A tyrosine, part greasy ring and part hydrogen-bonding hydroxyl, sits on a strand amid the helices that frame this site. The target is a putative head-tail joining protein from Lokivirus, possibly just one domain of it, and the binder is a 93-residue minibinder.

Target sequence: MGQFDRLRNTATRLITKYGEKVRYINVQDGEEVDGKEWERTEPTKTEHIVPVVFLPNKSSIEQLFQMMQNGNVQTGNEVAYVPTLNFTPSLKDIIIRSDGVERRIKAISPIRPNGDAVVVYKMDIQE

Starting binder: DDDEEEAIKDAKKALKEAKKSAKKNKKLRKFIEKLIEVLEKLEEGKVDKVEVDDDGDITIYEKDDKVSKESREAILNFIAQAFILLLYIFPNQ

Modelled complex:
Amino acid sequence: MGQFDRLRNTATRLITKYGEKVRYINVQDGEEVDGKEWERTEPTKTEHIVPVVFLPNKSSIEQLFQMMQNGNVQTGNEVAYVPTLNFTPSLKDIIIRSDGVERRIKAISPIRPNGDAVVVYKMDIQE
Amino acid sequence: DDDEEEAIKDAKKALKEAKKSAKKNKKLRKFIEKLIEVLEKLEEGKVDKVEVDDDGDITIYEKDDKVSKESREAILNFIAQAFILLLYIFPNQ
């Protein structure tokens, strides 16, 4: 058991149980049609209910991030922390909160505390 | 509910462990100590809400009346946010 495994496992549990349940639409590009390089199949869309922890811009937690990173603050309206998924997230994915507004993903940064398995995805949300 | 009690117990254990590794950072130790206090007061049913200021200082607001399930879940969501921060602080996890 590595140092801070308990912290990591607890973080995952808390996000999974107490994260906001949102509609997550995974969008994958269509494939080329055999013999017709100018033509693609329809994009594949699958819908999932995913627990997400949102950090508002300029939240007190976000300010602690900025302070401890000893550097410039990221820009953006919201940051979403998404647990591991059984599909690969994509920049074309769409997150829909309870307000029904479609949110686009500006950037995805996987978090791998021990260098191997992704624990959480950090997603910069475009409003 | 039973899942909430277990989550709080697990969170307290994780924070007590992290606190031992934060000896060199007094501000981080105080932050972790306050998170433990939030969880202890949540177990007692006393916490109405929690606020954090620009310096990272946590203020706990207590209530004599029964605290709603929505308030308890909001506090646990705040605890989840704090745990995300700690993941970046302790990188050999």
């Amino acid at each position: 058991m590595g140092q801070f495994d308990r912290l990591r496992n607890t973080a995952t549990r808390l996000i999974t149980k107490y994260g906001e349940k949102v509609r997550y639409i995974n969008v994958q590009d269509g494939e080329e049609v055999d013999g017709k390089e100018w033509e693609r199949t329809e994009p594949t869309k699958t819908e999932h209910i995913v627990p997400v922890v949102f950090l508002p811009n300029k939240s007190s937690i976000e300010q602690l991030f900025q302070m401890m990173q000893n550097g410039n603050v990221q820009t953006g309206n919201e940051v979403a922390y998404v647990p591991t998924l059984n599909f690969t997230p994509s920049l074309k994915d769409i997150i829909i909160r309870s307000d029904g507004v479609e949110r686009r993903i500006k950037a995805i940064s996987p978090i791998r505390p021990n260098g191997d398995a992704v624990v959480v995805y950090k997603m910069d949300i475009q409003e | 509910d039973d899942d909430e009690e277990e989550a709080i117990k697990d969170a307290k254990k994780a924070l007590k462990e992290a606190k031992k590794s934060a000896k060199k950072n007094k501000k981080l130790r105080k932050f972790i100590e306050k998170l433990i206090e939030v969880l202890e007061k949540l177990e007692e049913g006393k916490v109405d809400k929690v606020e954090v200021d620009d310096d990272g200082d946590i203020t706990i607001y207590e209530k004599d009346d029964k605290v709603s399930k929505e308030s308890r879940e909001a506090i646990l969501n705040f605890i989840a946010q704090a745990f995300i921060l700690l993941l970046y602080i302790f990188p050999n996890q």

Every structure and outcome here is a computed prediction, and no affinity has been measured. Edits are always in the binder, and each mutant is built on and compared with the reference, the best design so far.

What does Ala18Leu/Gln93Thr do to the starting design? The pair is computed to be neutral. Leu18, in the binder's first helix, reaches target Phe4 and Leu7, where alanine had no steady partner, while the binder's tail gives up a faint contact with target Gln3. The pose shifts and the backbone hydrogen bond from binder Val52 to target Ser60 disappears, so gains and losses may cancel. The reference stays.

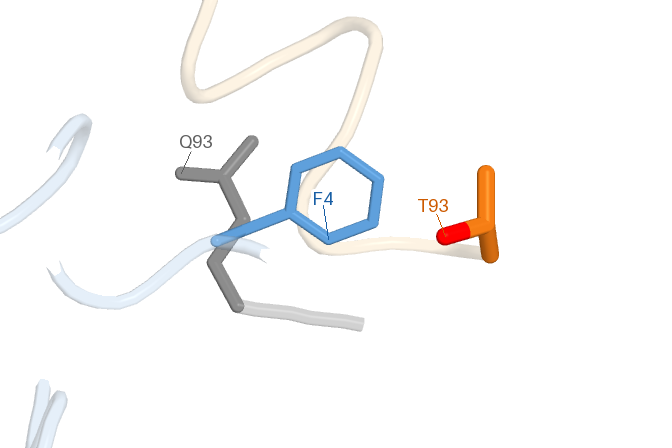
Gln93Thr near target Phe4, with the old binder laid onto the new pose, the old side chain gray, the new one orange and the target blue. Throughout, dashed lines are the polar contacts of just the one model drawn; some don't hold up in repeat predictions, and the text doesn't count them.

How does Gln81Glu/Tyr88Glu/Phe90Lys fare? It is computed to be strongly unfavorable, and no reliable pose emerges. In the reference, Gln81 lies against target Val53, Leu55 and Ile61, Tyr88 against target Phe65 and Ile111, and Phe90 against target Phe4. Burying charges on such greasy surfaces is probably costly, though the blame cannot be divided.

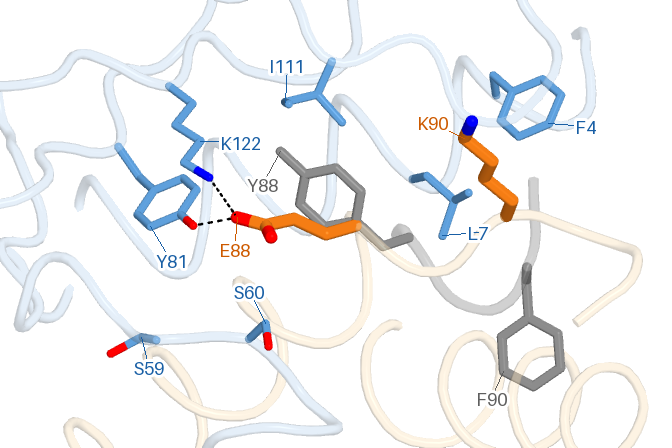
Tyr88Glu and Phe90Lys, with target residues including Phe4, Tyr81 and Ile111.

What of two loop edits, Asp54Glu/Asn92Ser? The computed outcome is essentially unchanged. Glu54 only grazes target Gln63, which aspartate had rested against, and Ser92 brushes target Arg8 and the loop around Arg112, where asparagine had no steady contact. These polar exchanges seem too peripheral to matter, and neither is kept.

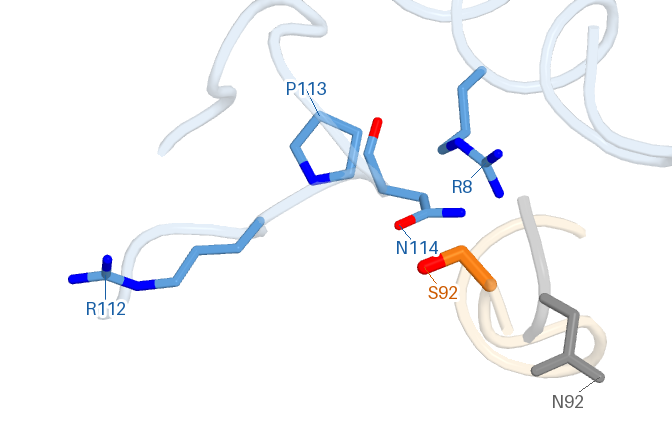
Asn92Ser beside target Arg8, Arg112, Pro113 and Asn114.

What follows from Glu4Trp/Gln81Phe/Asn92His? This mutant is computed to be highly unfavorable, with no trustworthy placement on the target. Glu4 had only skimmed target Tyr18 and Asn92 had no steady partner, whereas Gln81 lay against target Val53, Leu55 and Ile61. A rigid ring may not fit there despite its suitable greasiness, but the other edits could also be responsible.

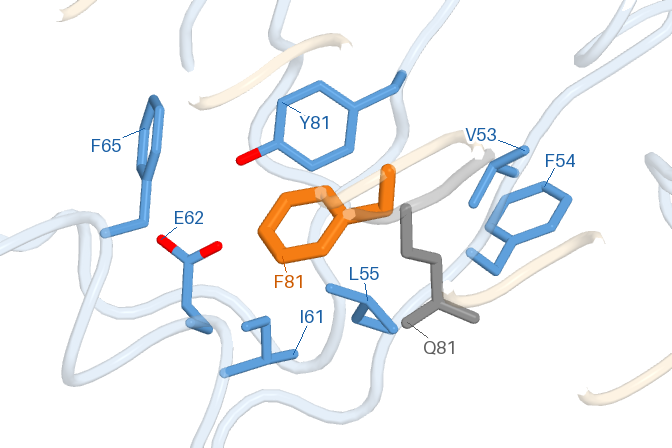
Gln81Phe among target residues including Val53, Leu55, Ile61 and Phe65.

What happens with Leu85Ile/Tyr88Gln, both in the third helix? The pair is computed to be favorable and becomes the reference. Position 85 keeps target Leu64 and exchanges Phe65 for Leu55. Position 88 leaves target Phe65 and Ile111 and instead hydrogen-bonds to target Tyr81, the strand tyrosine. The pose shifts, releasing contacts with target Ser60 and Met67. A slimmer, polar side chain plausibly lets the helix settle differently, although either edit could supply the gain.

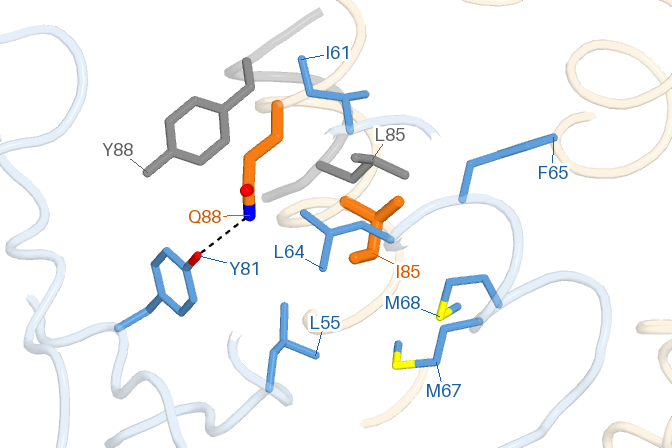
Leu85Ile and Tyr88Gln, with target residues including Leu55, Leu64, Phe65 and Tyr81.

How does Asn77Lys/Ile84Ala compare? It is computed to be favorable, and both edits are carried forward. Lys77 lies along target Tyr18, replacing asparagine's hydrogen bond to that residue's backbone. Ala84 keeps target Val53 and Leu55 but lacks isoleucine's reach to Ile15 and Tyr81. The pose moves again, and binder Lys27 gains a salt bridge with target Glu62. Less bulk at 84 may allow better seating of the whole helix.

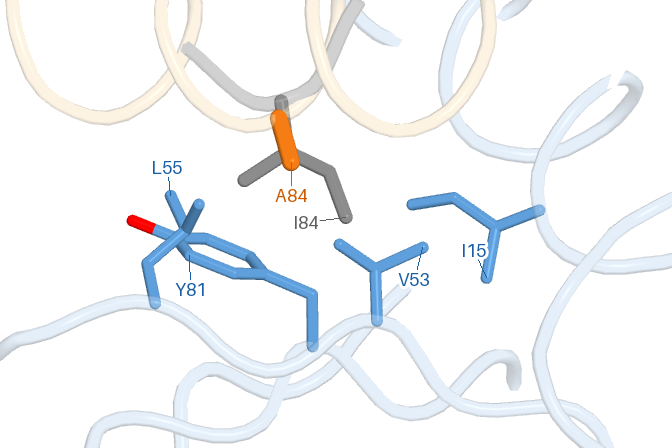
Ile84Ala facing target Ile15, Val53, Leu55 and Tyr81.

What is the effect of Glu4Arg/Phe31Leu/Ile85Leu? The computed effect is sharply unfavorable. Position 4 remains at the fringe, near target Lys17 and Tyr18. Leu31, in the second helix, keeps target Phe65 but loses Met68, while Leu85 holds Leu64 and trades Leu55 and Met68 for Ile61. Binder Val52 also leaves Met68, so poorer coverage of this target helix is a likely contributor.

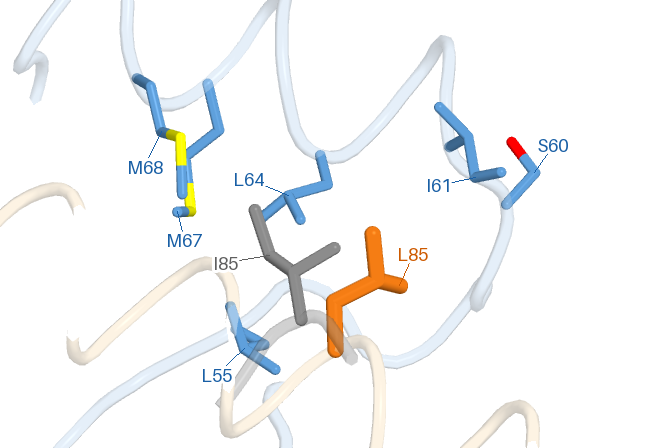
Ile85Leu, with target residues including Leu55, Ile61, Leu64 and Met68.

What about Lys77Asn/Phe83Leu/Ala84Ile? This combination is also computed to be strongly unfavorable. Asn77 and Ile84 recover their earlier contacts, and the salt bridge to target Glu62 vanishes. Leu83 still meets target Leu7, Thr10 and Ala11 but no longer spans to Leu14 as phenylalanine did. Undoing a favorable pair probably explains part of the loss, leaving the ring's own contribution uncertain.

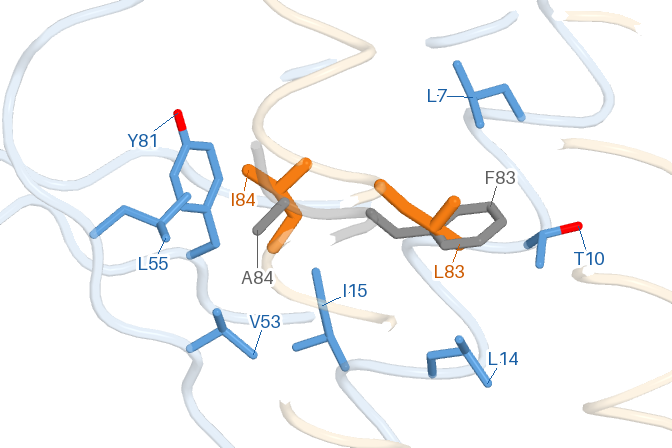
Phe83Leu and Ala84Ile, with target residues including Leu7, Thr10, Leu14, Val53 and Leu55.

Where does Lys20Glu/Leu76Met leave the design? It comes out neutral in the computation, so the reference stands. Position 20, in the first helix, has no steady target contact with either charge. Methionine rests against target Tyr18 just as leucine did, suggesting that either flexible hydrophobic chain can serve this ring.

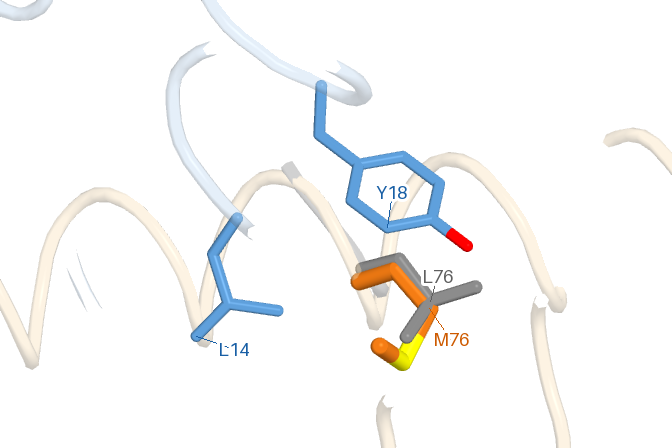
Leu76Met beside target Leu14 and Tyr18.

How do the first-helix edits Ala7Glu/Ala14Leu turn out? They are computed to be unfavorable. Glu7 reaches further than alanine, lying against target Arg13 and Leu14 and forming a salt bridge with the arginine. Binder Leu14 meets target Arg6 and Thr10, as alanine did, but binder Lys13 and Glu17 lose their packing against Arg6, and Ser21 leaves target Phe4. The larger side chain at 14 may prop the helices apart.

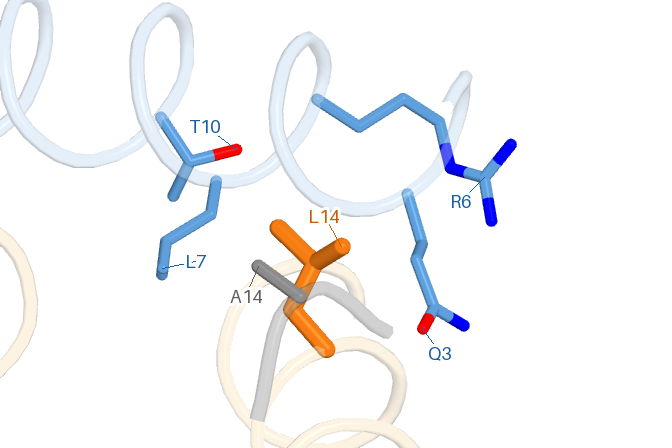
Ala14Leu, with target Gln3, Arg6, Leu7 and Thr10.

What comes of Glu33Ile/Phe78Ala/Gln88Leu? A large unfavorable change is computed. Position 33 stays clear of the target, and Ala78 scarcely reaches target Met68, which phenylalanine had covered. In the reference, Gln88 rests on target Leu55 and hydrogen-bonds to Tyr81 and the backbone of Pro56 and Lys58. Leucine touches target Tyr81 and Lys122 but cannot make those bonds. Lost packing and lost polar pairing are both plausible causes.

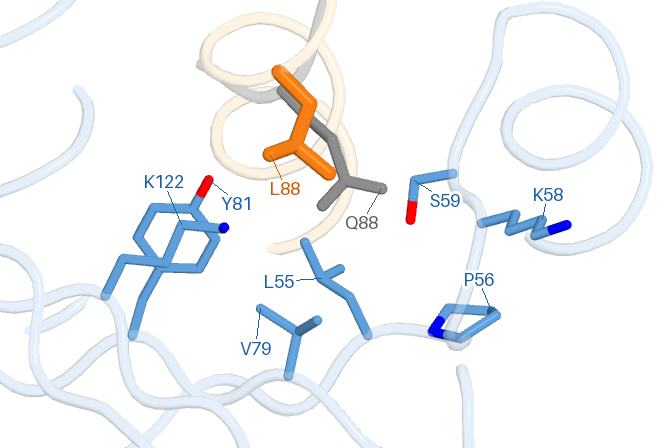
Gln88Leu, with target residues including Leu55, Pro56, Lys58, Tyr81 and Lys122.

How does Ala14Leu/Gly56Val behave? It is computed to be very unfavorable. Val56, on the binder's second strand, presses against target Glu62 and Phe65, where glycine only skimmed Phe65. Binder Leu14 again meets target Arg6 and Thr10, and the same neighboring contacts with Arg6 and Phe4 disappear. That repetition supports crowding at 14, though the valine may add its own penalty.

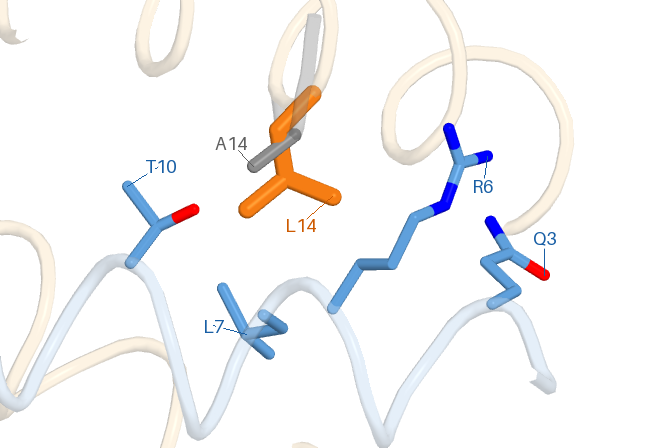
Ala14Leu alongside target Gln3, Arg6, Leu7 and Thr10.

What does Asp54Leu/Gly56Tyr/Gln93Asp bring? The computed result is unfavorable. Leu54 remains marginal, near target Gln69, while Tyr56 lies against target Glu62 and Phe65. Asp93 loses the backbone hydrogen bond that glutamine made with target Arg8 in the reference. Both mutants that enlarge position 56 fare worse despite its added contacts, hinting that glycine suits this spot, although neither isolates it.

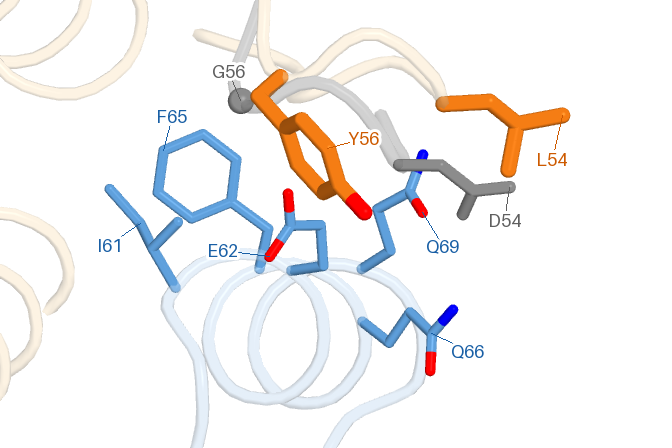
Gly56Tyr and Asp54Leu, with target residues including Glu62, Phe65 and Gln69.

What happens on making Asp1Ser/Phe31Tyr/Gln81Arg? The trio is computed to be favorable and becomes the reference. Position 1 has no steady target contact before or after. Tyr31 keeps target Phe65 and exchanges Met68 for Ile61 and Glu62. Arg81 lies against target Val53 and Met68, where glutamine had only faint contacts. Binder Val52 and Ile58 also gain Phe65, and Asp54 makes a backbone hydrogen bond with target Gln66. Arginine's flexible stem may cover greasy surface while its charge stays exposed, but the credit belongs to the set.

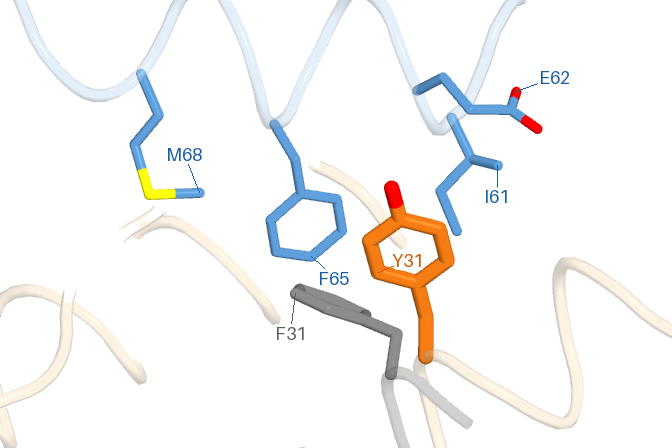
Phe31Tyr beside target Ile61, Glu62, Phe65 and Met68.

How does Asp53Tyr/Gln88Val measure up? It is computed to be strongly unfavorable. Position 53, on the first strand, stays at the margin near target Gln66. Val88 touches target Tyr81 but loses Leu55 and all of glutamine's hydrogen bonds, while binder Val52, Ile58 and Ala82 come away from target Phe65. Together with the leucine variant, this suggests that a purely greasy side chain is a poor substitute for Gln88.

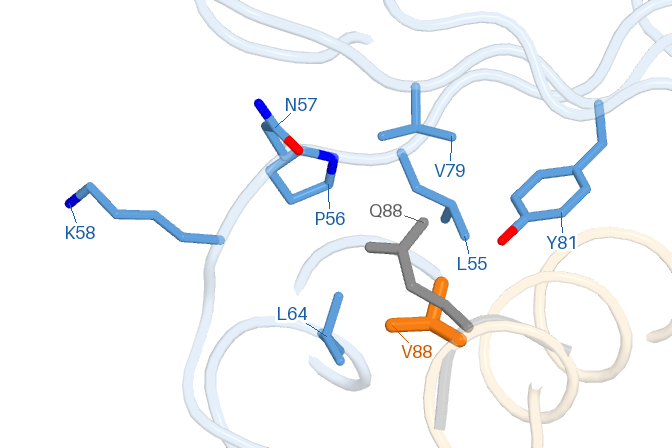
Gln88Val, with target residues including Leu55, Pro56, Lys58 and Tyr81.

What results from Glu6Arg/Leu76Ile/Ala80Ile? The mutant is computed to be severely unfavorable and yields no dependable pose. In the reference, Glu6 forms a salt bridge with target Arg13, Leu76 lies on target Tyr18, and Ala80 sits against target Leu14. Charge repulsion at 6 and crowding by branched side chains in the third helix are both reasonable suspects.

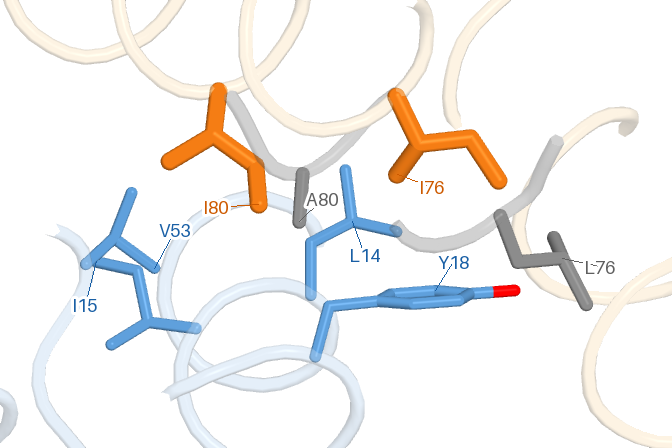
Ala80Ile and Leu76Ile, with target Leu14, Ile15, Tyr18 and Val53.

What does Ala7Leu/Leu87Met/Pro91Glu change? The computed outcome is about even, and the reference is retained. Binder Leu7 packs against target Arg13 and Leu14, beyond alanine's light touch. Met87 preserves leucine's contacts with target Arg8, Ala11 and Tyr81. Glu91 swaps a backbone hydrogen bond with Arg8 for a salt bridge with target Lys122. Binder Gln88 loses its bonds to the target backbone, so those appear dispensable when other contacts compensate.

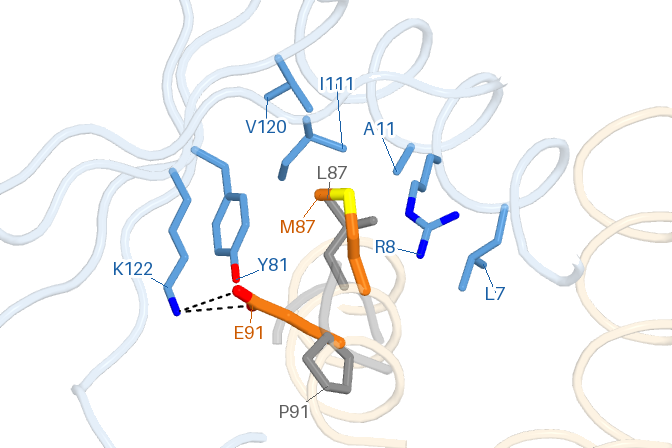
Leu87Met and Pro91Glu, with target residues including Arg8, Ala11, Tyr81 and Lys122.

The best design overall therefore carries Asp1Ser/Phe31Tyr/Asn77Lys/Gln81Arg/Ile84Ala/Leu85Ile/Tyr88Gln. It is computed to be far more favorable than the start, with a confidently predicted interface.

Final binder: SDDEEEAIKDAKKALKEAKKSAKKNKKLRKYIEKLIEVLEKLEEGKVDKVEVDDDGDITIYEKDDKVSKESREAILKFIARAFAILLQIFPNQ

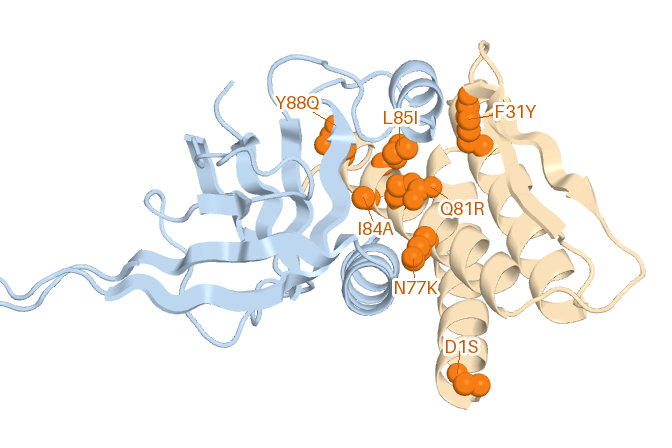
The final complex, with the target pale blue, the binder pale orange and side chains that differ from the start as orange spheres.

The predictions favor a binder whose third helix carries the interface, with side chains matched to the available room. Phe83 spans target Leu7 to Leu14, Phe78 and Ile85 cover target Met68, and leucine or methionine serves at 76 and 87. Small alanines at 80 and 84 sit against target Leu14 and the strand residues Val53 and Leu55. Long, flexible Lys77 and Arg81 lie along target Tyr18 and Met68, and Gln88 supplies a polar partner for target Tyr81.

Around that helix, the predictions favor an aromatic ring at binder position 31 against target Phe65, acidic first-helix residues facing target Arg6, Arg13 and Lys17, and Lys27 opposite target Glu62. They disfavor mutants that add bulk at 14, 56, 80 or 84, put glutamate or phenylalanine at 81, or replace Gln88 with an aliphatic side chain. Since all edits came in groups, these preferences are inferences, but they suggest that added contacts help only when the rest of the binder can stay well seated.